The target is a DUF222 domain-containing protein from Mycobacterium.

Target sequence: MRNLLFAQPEAPPPPAAIEIIGALEQARLLLGDGPGLAKHHAIDWVDGWPCYCLVAAITHASRTKQIRDAAIQAVMRALPGALIAKGLRPSSCRRIEDFNDHPSTTVEDAKTVLQRAKSYAGSVAA

Starting binder sequence: QNILAKARYKDKNGKDVTEDAFIFEDGDAILFFKERIPRPESATVIFPDGTEKEVPVESEYDGEYATVKV

Backbone model:
């Protein structure tokens, strides 16, 4: 019966938490090996070396778009705590790009939020 | 893993701009735009080996990046 299969939409399965954690860690390493945090651009090329923003680092670190999207959501869940730790109101950054491009955000702040996002990987995983 | 590539598109003044792109194993790609622009109809993905493929930029466009099929 062909209609017995109509309940199988092609939405990809959610990624496993270990894949999300792996992408967050690889993104953290990409930022740590670069000359800093790119702002207002995905990649700033400094003397031939790529300098990533958070979104670009996560994107490059992710094997699939589904992993990338889940890792971004994990970072979004970690943002309020990261903002409070910097003395900023959580409402000052509604998107990851707002945090990234905020003048006070350092590459070390970005690496810290990536590390903290790992604790949310289970809540955004399958 | 994914592939770091480039994409060429027309900016708001009709000038060619080339920016970074990432190509996933499943044929999705993320194109990054240098500034917020009206959605371009297409972009040219430039693979590391230099081959090019023109792809439509569909309605999943938020002004800073787009997801396309390569």

All structures and all shifts in binding described here are computed predictions, and none has been checked by experiment.

Round 1: What does N2E/F22I do to the starting binder?

Prediction: Computed binding goes down sharply, so the starting design remains the incumbent. Binder N2 hydrogen-bonds to the target backbone at T59, H60 and S62, whereas E2 only grazes that stretch. At binder position 22, isoleucine keeps target T59 and H60 but loses A56. Either swap could be responsible.

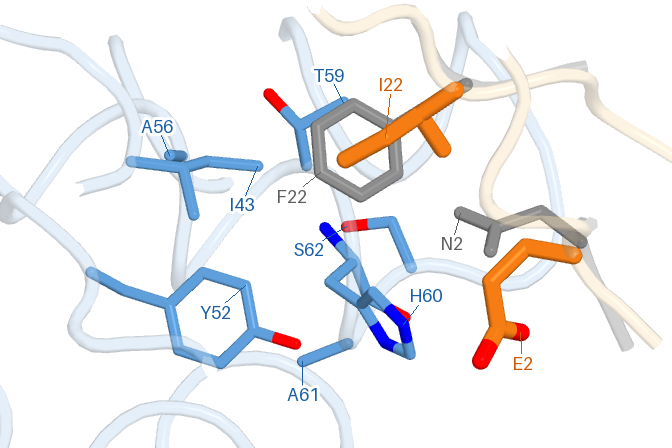
N2E/F22I, with old side chains in gray, new ones in orange, and target residues including A56, T59, H60 and S62 in blue. Dashes in these pictures mark polar contacts in a single prediction; the text counts only contacts that most of the models share.

Round 2: How does N2S fare?

Prediction: It comes out ahead and becomes the incumbent. Binder S2 keeps hydrogen bonds to the backbone of target T59 and H60, and its own backbone now bonds to that of target H60 and S62. The shorter side chain probably lets the main chains draw closer.

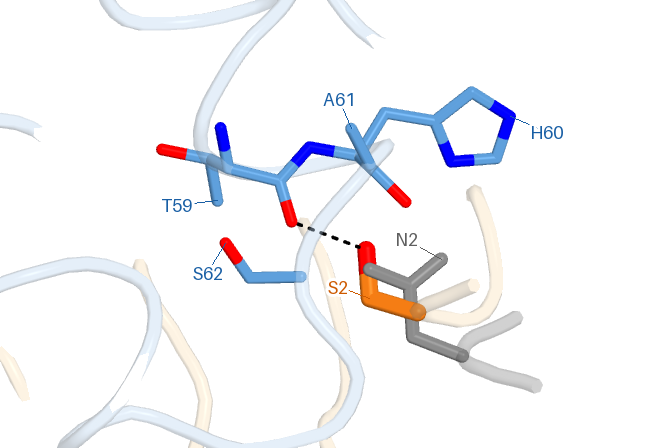
N2S beside target T59, H60, A61 and S62.

Round 3: What follows from adding L4M/I30T?

Prediction: Computed binding goes up, and both swaps are carried forward. Binder L4 touches target I43 and W45, while the flexible M4 lies against W45, Y52 and H60. Binder T30 stays on target T59 and trades isoleucine's packing against K65 and R68 for a hydrogen bond to R68. A hydroxyl plausibly suits this polar spot, but the credit cannot be divided between the swaps.

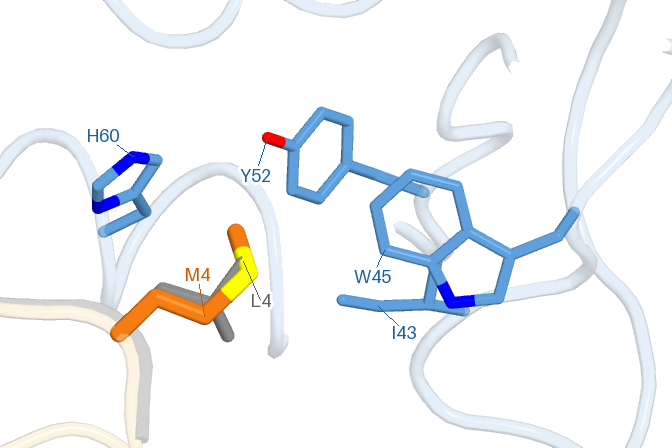
L4M among target I43, W45, Y52 and H60.

Round 4: Does E64Y change anything?

Prediction: Computed binding stays about level, and the incumbent stands. Binder E64 forms a salt bridge with target R95 but also sits near the acidic E97 and D101. Tyrosine still touches target E97 while removing both attraction and repulsion, which may cancel out.

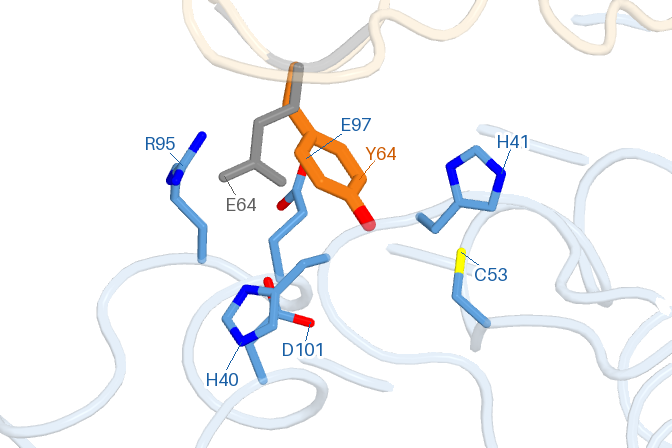
E64Y near target R95, E97 and D101.

Round 5: Where does S2N/D20N land?

Prediction: It comes out far behind. Restoring binder N2 gives up the main-chain pairing with target H60 and S62, while binder position 20 touches target I43 either way. Binder D26 and E60 also lose polar links to target K65. Undoing round 2 probably contributes, though D20N may add to the drop.

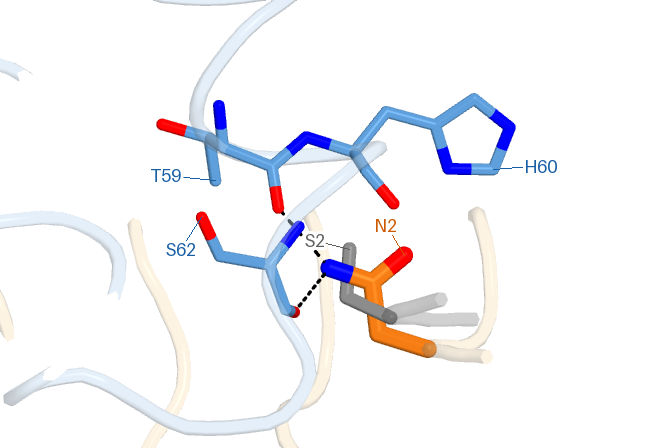
S2N beside target T59, H60 and S62.

Round 6: What is the effect of Q1L/M4V?

Prediction: Computed binding goes down. Binder L1 rests on target H60 as Q1 does. Binder V4, however, only brushes target I43 and H60, where M4 reaches W45, Y52 and H60. Valine's short reach is the likelier cause, although it is not tested alone.

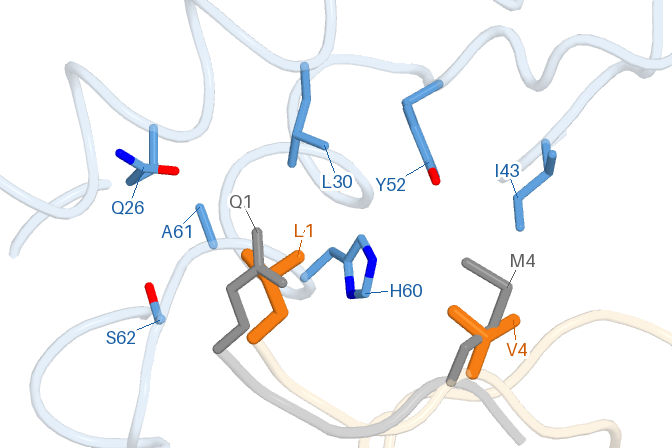
Q1L/M4V near target I43, Y52 and H60.

Round 7: How does E64T compare with the incumbent?

Prediction: The two come out about even, so the swap is not kept. Threonine gives up the salt bridge to target R95 but replaces repulsion from target E97 with a hydrogen bond. As in round 4, gain and loss appear to balance.

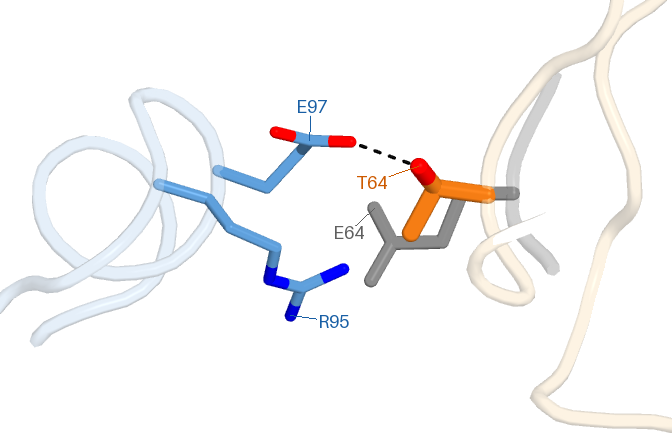
E64T with target R95 and E97.

Round 8: What happens with S2Y?

Prediction: Computed binding goes down steeply. Binder S2 is hydrogen-bonded to target T59, H60 and S62, but the tyrosine variant cannot be placed reliably, so its contacts are unknown. A large ring may not fit where the backbones meet.

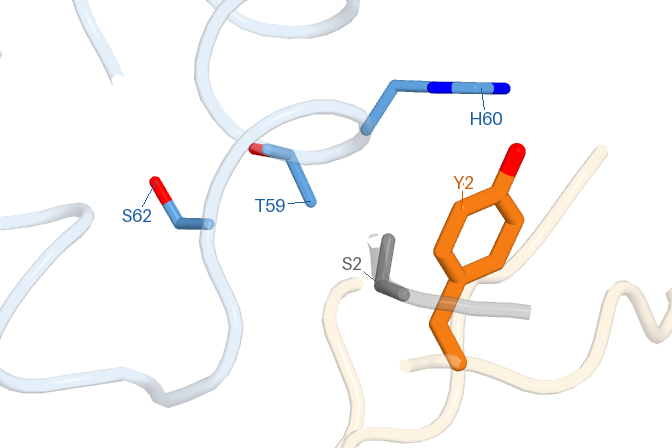
S2Y with target T59, H60 and S62.

Round 9: What does S2N/D28I bring?

Prediction: This pair comes out behind. Binder N2 still hydrogen-bonds to the target but lacks serine's main-chain pairing with target S62. Binder I28 touches target K65 as D28 does, though without a complementary charge, and binder D26 loses its hold on target T64 and K65. Both swaps may play a part.

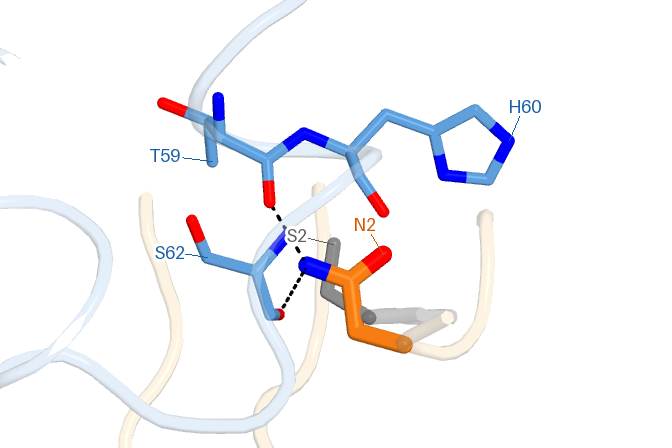
S2N next to target T59, H60 and S62.

Round 10: How does the design respond to M4V/D20W?

Prediction: Its computed binding goes down. Binder W20 keeps aspartate's contact with target I43 and adds W45, but binder V4 loses target W45 and Y52, retaining only H60. This second decline with valine suggests that position 4 needs length, though tryptophan could carry its own cost.

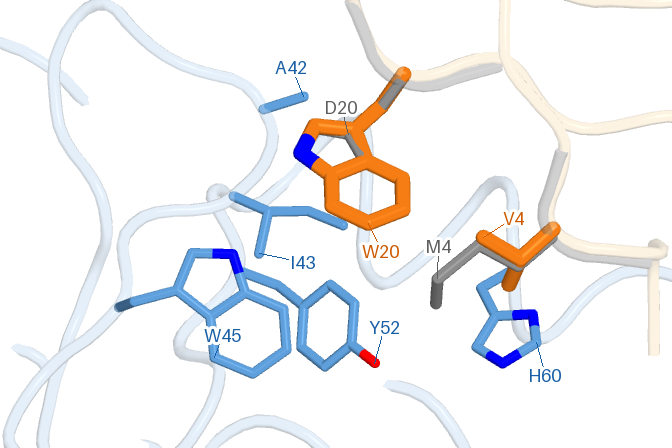
M4V/D20W among target I43, W45, Y52 and H60.

Round 11: What about D20T alone?

Prediction: Computed binding is essentially unchanged, and binder D20 stays. Aspartate and threonine both lean on target I43, so this contact seems not to need a negative charge.

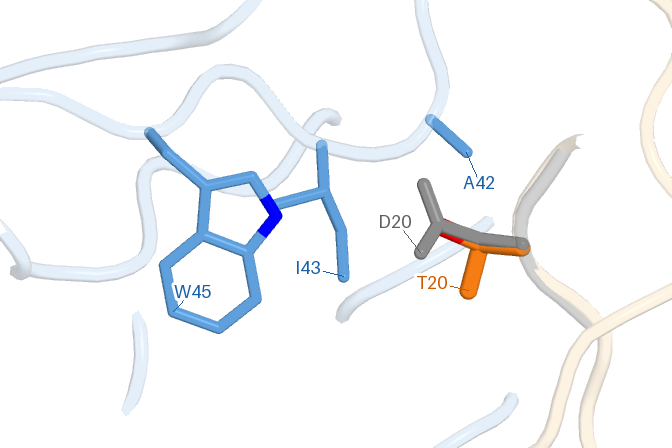
D20T near target A42, I43 and W45.

Round 12: What comes of Q1K/Y65D?

Prediction: The variant comes out behind the incumbent. Binder position 1 still touches target H60. Binder D65 exchanges tyrosine's packing on target V55 for a salt bridge to R68, but lies near the target's negative E97. Binder T30 also loses its hydrogen bond to target R68. These costs may outweigh the new bridge, though Q1K cannot be ruled out.

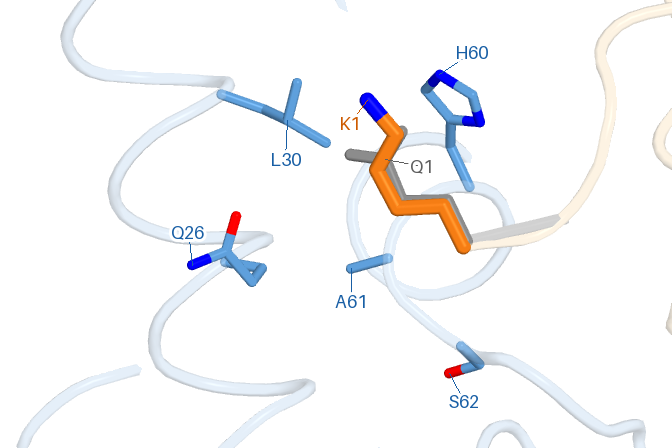
Q1K near target Q26, L30 and H60.

Round 13: How does F24L perform?

Prediction: Computed binding goes down. The ring of binder F24 spreads across target T59, S62, R63, T64, K65 and R68, while leucine reaches only T59, T64 and K65. Binder S2 also loses bonds to the backbone of target T59 and S62. Hydrophobicity alone seems insufficient here, and the ring's breadth probably matters.

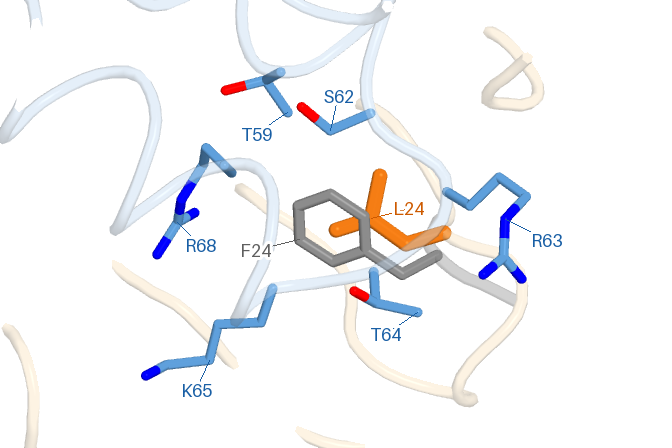
F24L against target T59, S62, R63, T64, K65 and R68.

Round 14: What results from S2Y/M4T?

Prediction: It comes out far behind. No dependable arrangement emerges to compare with the hydrogen bonds of binder S2 or the packing of binder M4. S2Y alone has a similar effect, so little can be learned about M4T.

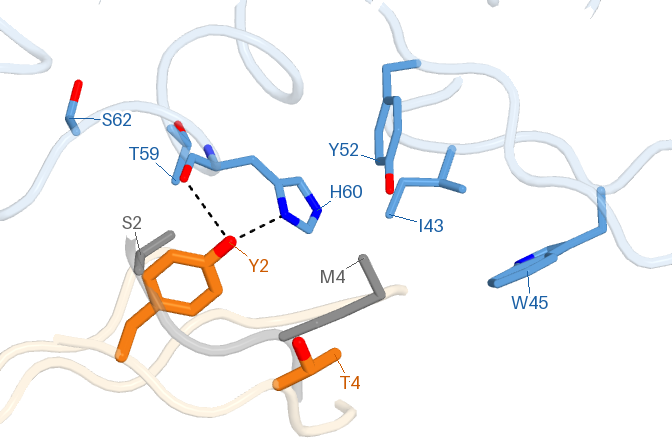
S2Y/M4T with target W45, Y52, T59, H60 and S62.

Round 15: Where does Y65I leave the design?

Prediction: Computed binding holds roughly steady, and the incumbent remains. Isoleucine touches target V55 as tyrosine does, suggesting that this contact needs no ring. Elsewhere, binder T67 loses a hydrogen bond to target R68, while binder E64 escapes the nearby charge of target D101.

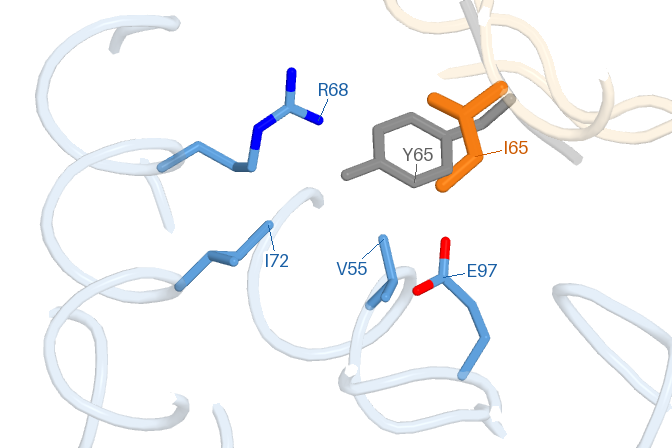
Y65I among target V55, R68, I72 and E97.

Round 16: What does F24S/F32M do?

Prediction: Computed binding goes down by a wide margin. Binder S24 merely skims target R63, T64 and K65, leaving most of phenylalanine's footprint bare. Binder M32 retains the contacts of F32 with target A42, V55 and A56. Together with round 13, this points to position 24 as the likelier cause.

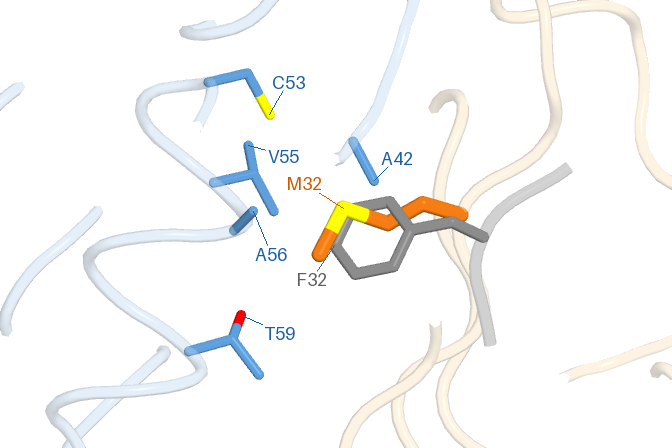
F32M near target A42, V55 and A56.

Round 17: How does D28E/T67D fare?

Prediction: It comes out ahead, and both swaps enter the incumbent. Binder positions 28 and 67 both stay against target K65. Binder D67 turns threonine's hydrogen bond with target R68 into a salt bridge, despite the target's nearby D69. Farther off, binder Y61 gains contacts with target R95 and E97, while binder E60 and E64 lose salt bridges to target K65 and R95, respectively. Added negative charge plausibly suits the target's basic K65 and R68, but neither swap is tested separately.

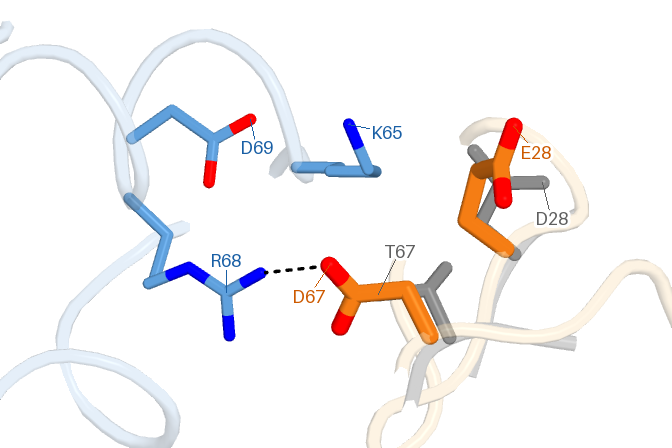
D28E/T67D beside target K65, R68 and D69.

Round 18: What is the effect of S2N/Y61F?

Prediction: Computed binding goes down, so neither swap is kept. Binder N2 again lacks the main-chain pairing with target S62, and binder F24 slips away from target S62 and R63. Binder Y61 lies against target R95 and hydrogen-bonds to E97, whereas F61, without the hydroxyl, makes no lasting contact. Either change could explain the decline.

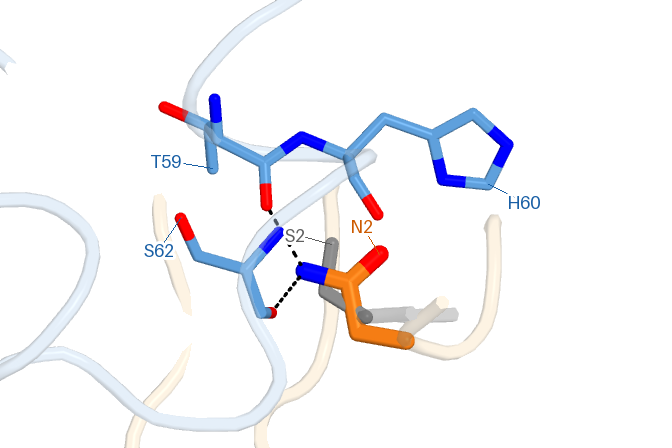
S2N alongside target T59, H60 and S62.

The best design overall comes from round 17 and carries N2S/L4M/D28E/I30T/T67D. It comes out far ahead of the starting binder in the prediction, with a confidently modelled interface.

Final binder sequence: QSIMAKARYKDKNGKDVTEDAFIFEDGEATLFFKERIPRPESATVIFPDGTEKEVPVESEYDGEYADVKV

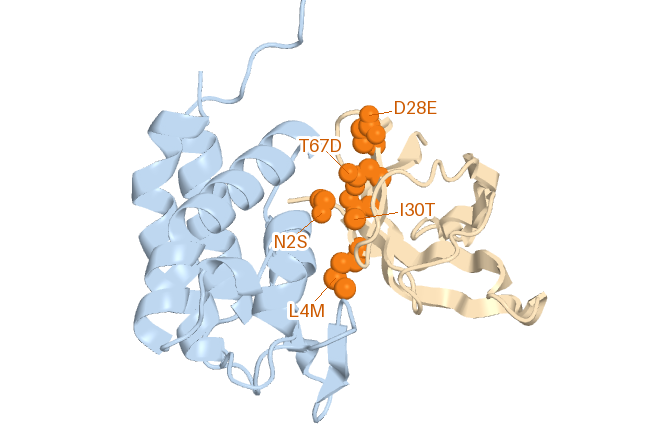
The whole final complex, with the target in pale blue, the binder in pale orange, and side chains that differ from the start as orange spheres.

Against this target, the predictions favor a small residue at binder position 2, where serine allows backbone pairing with target H60 and S62, and a broad aromatic ring at binder position 24, covering target T59, S62 to K65, and R68. Single swaps support both preferences. Binder F22 and F32 supply further hydrophobic packing around target A42, I43, V55 and A56, though neither is varied alone.

With less certainty, since the evidence comes from paired swaps, the predictions favor a long, flexible side chain such as methionine at binder position 4, which in the final model retains only its contact with target H60. Facing target K65 and R68, they favor polar and acidic partners: binder T30, E28 and D67. Binder Y61 offers a hydroxyl to target E97. Binder positions 20, 64 and 65 are more forgiving, with D20T, E64Y, E64T and Y65I each leaving computed binding about level.

The clearest things to avoid, by these predictions, are a bulky ring or a return to asparagine at binder position 2 and a smaller side chain at position 24. Valine at binder position 4 and aspartate at 65 are also suspect, as each appears only in pairs that come out behind.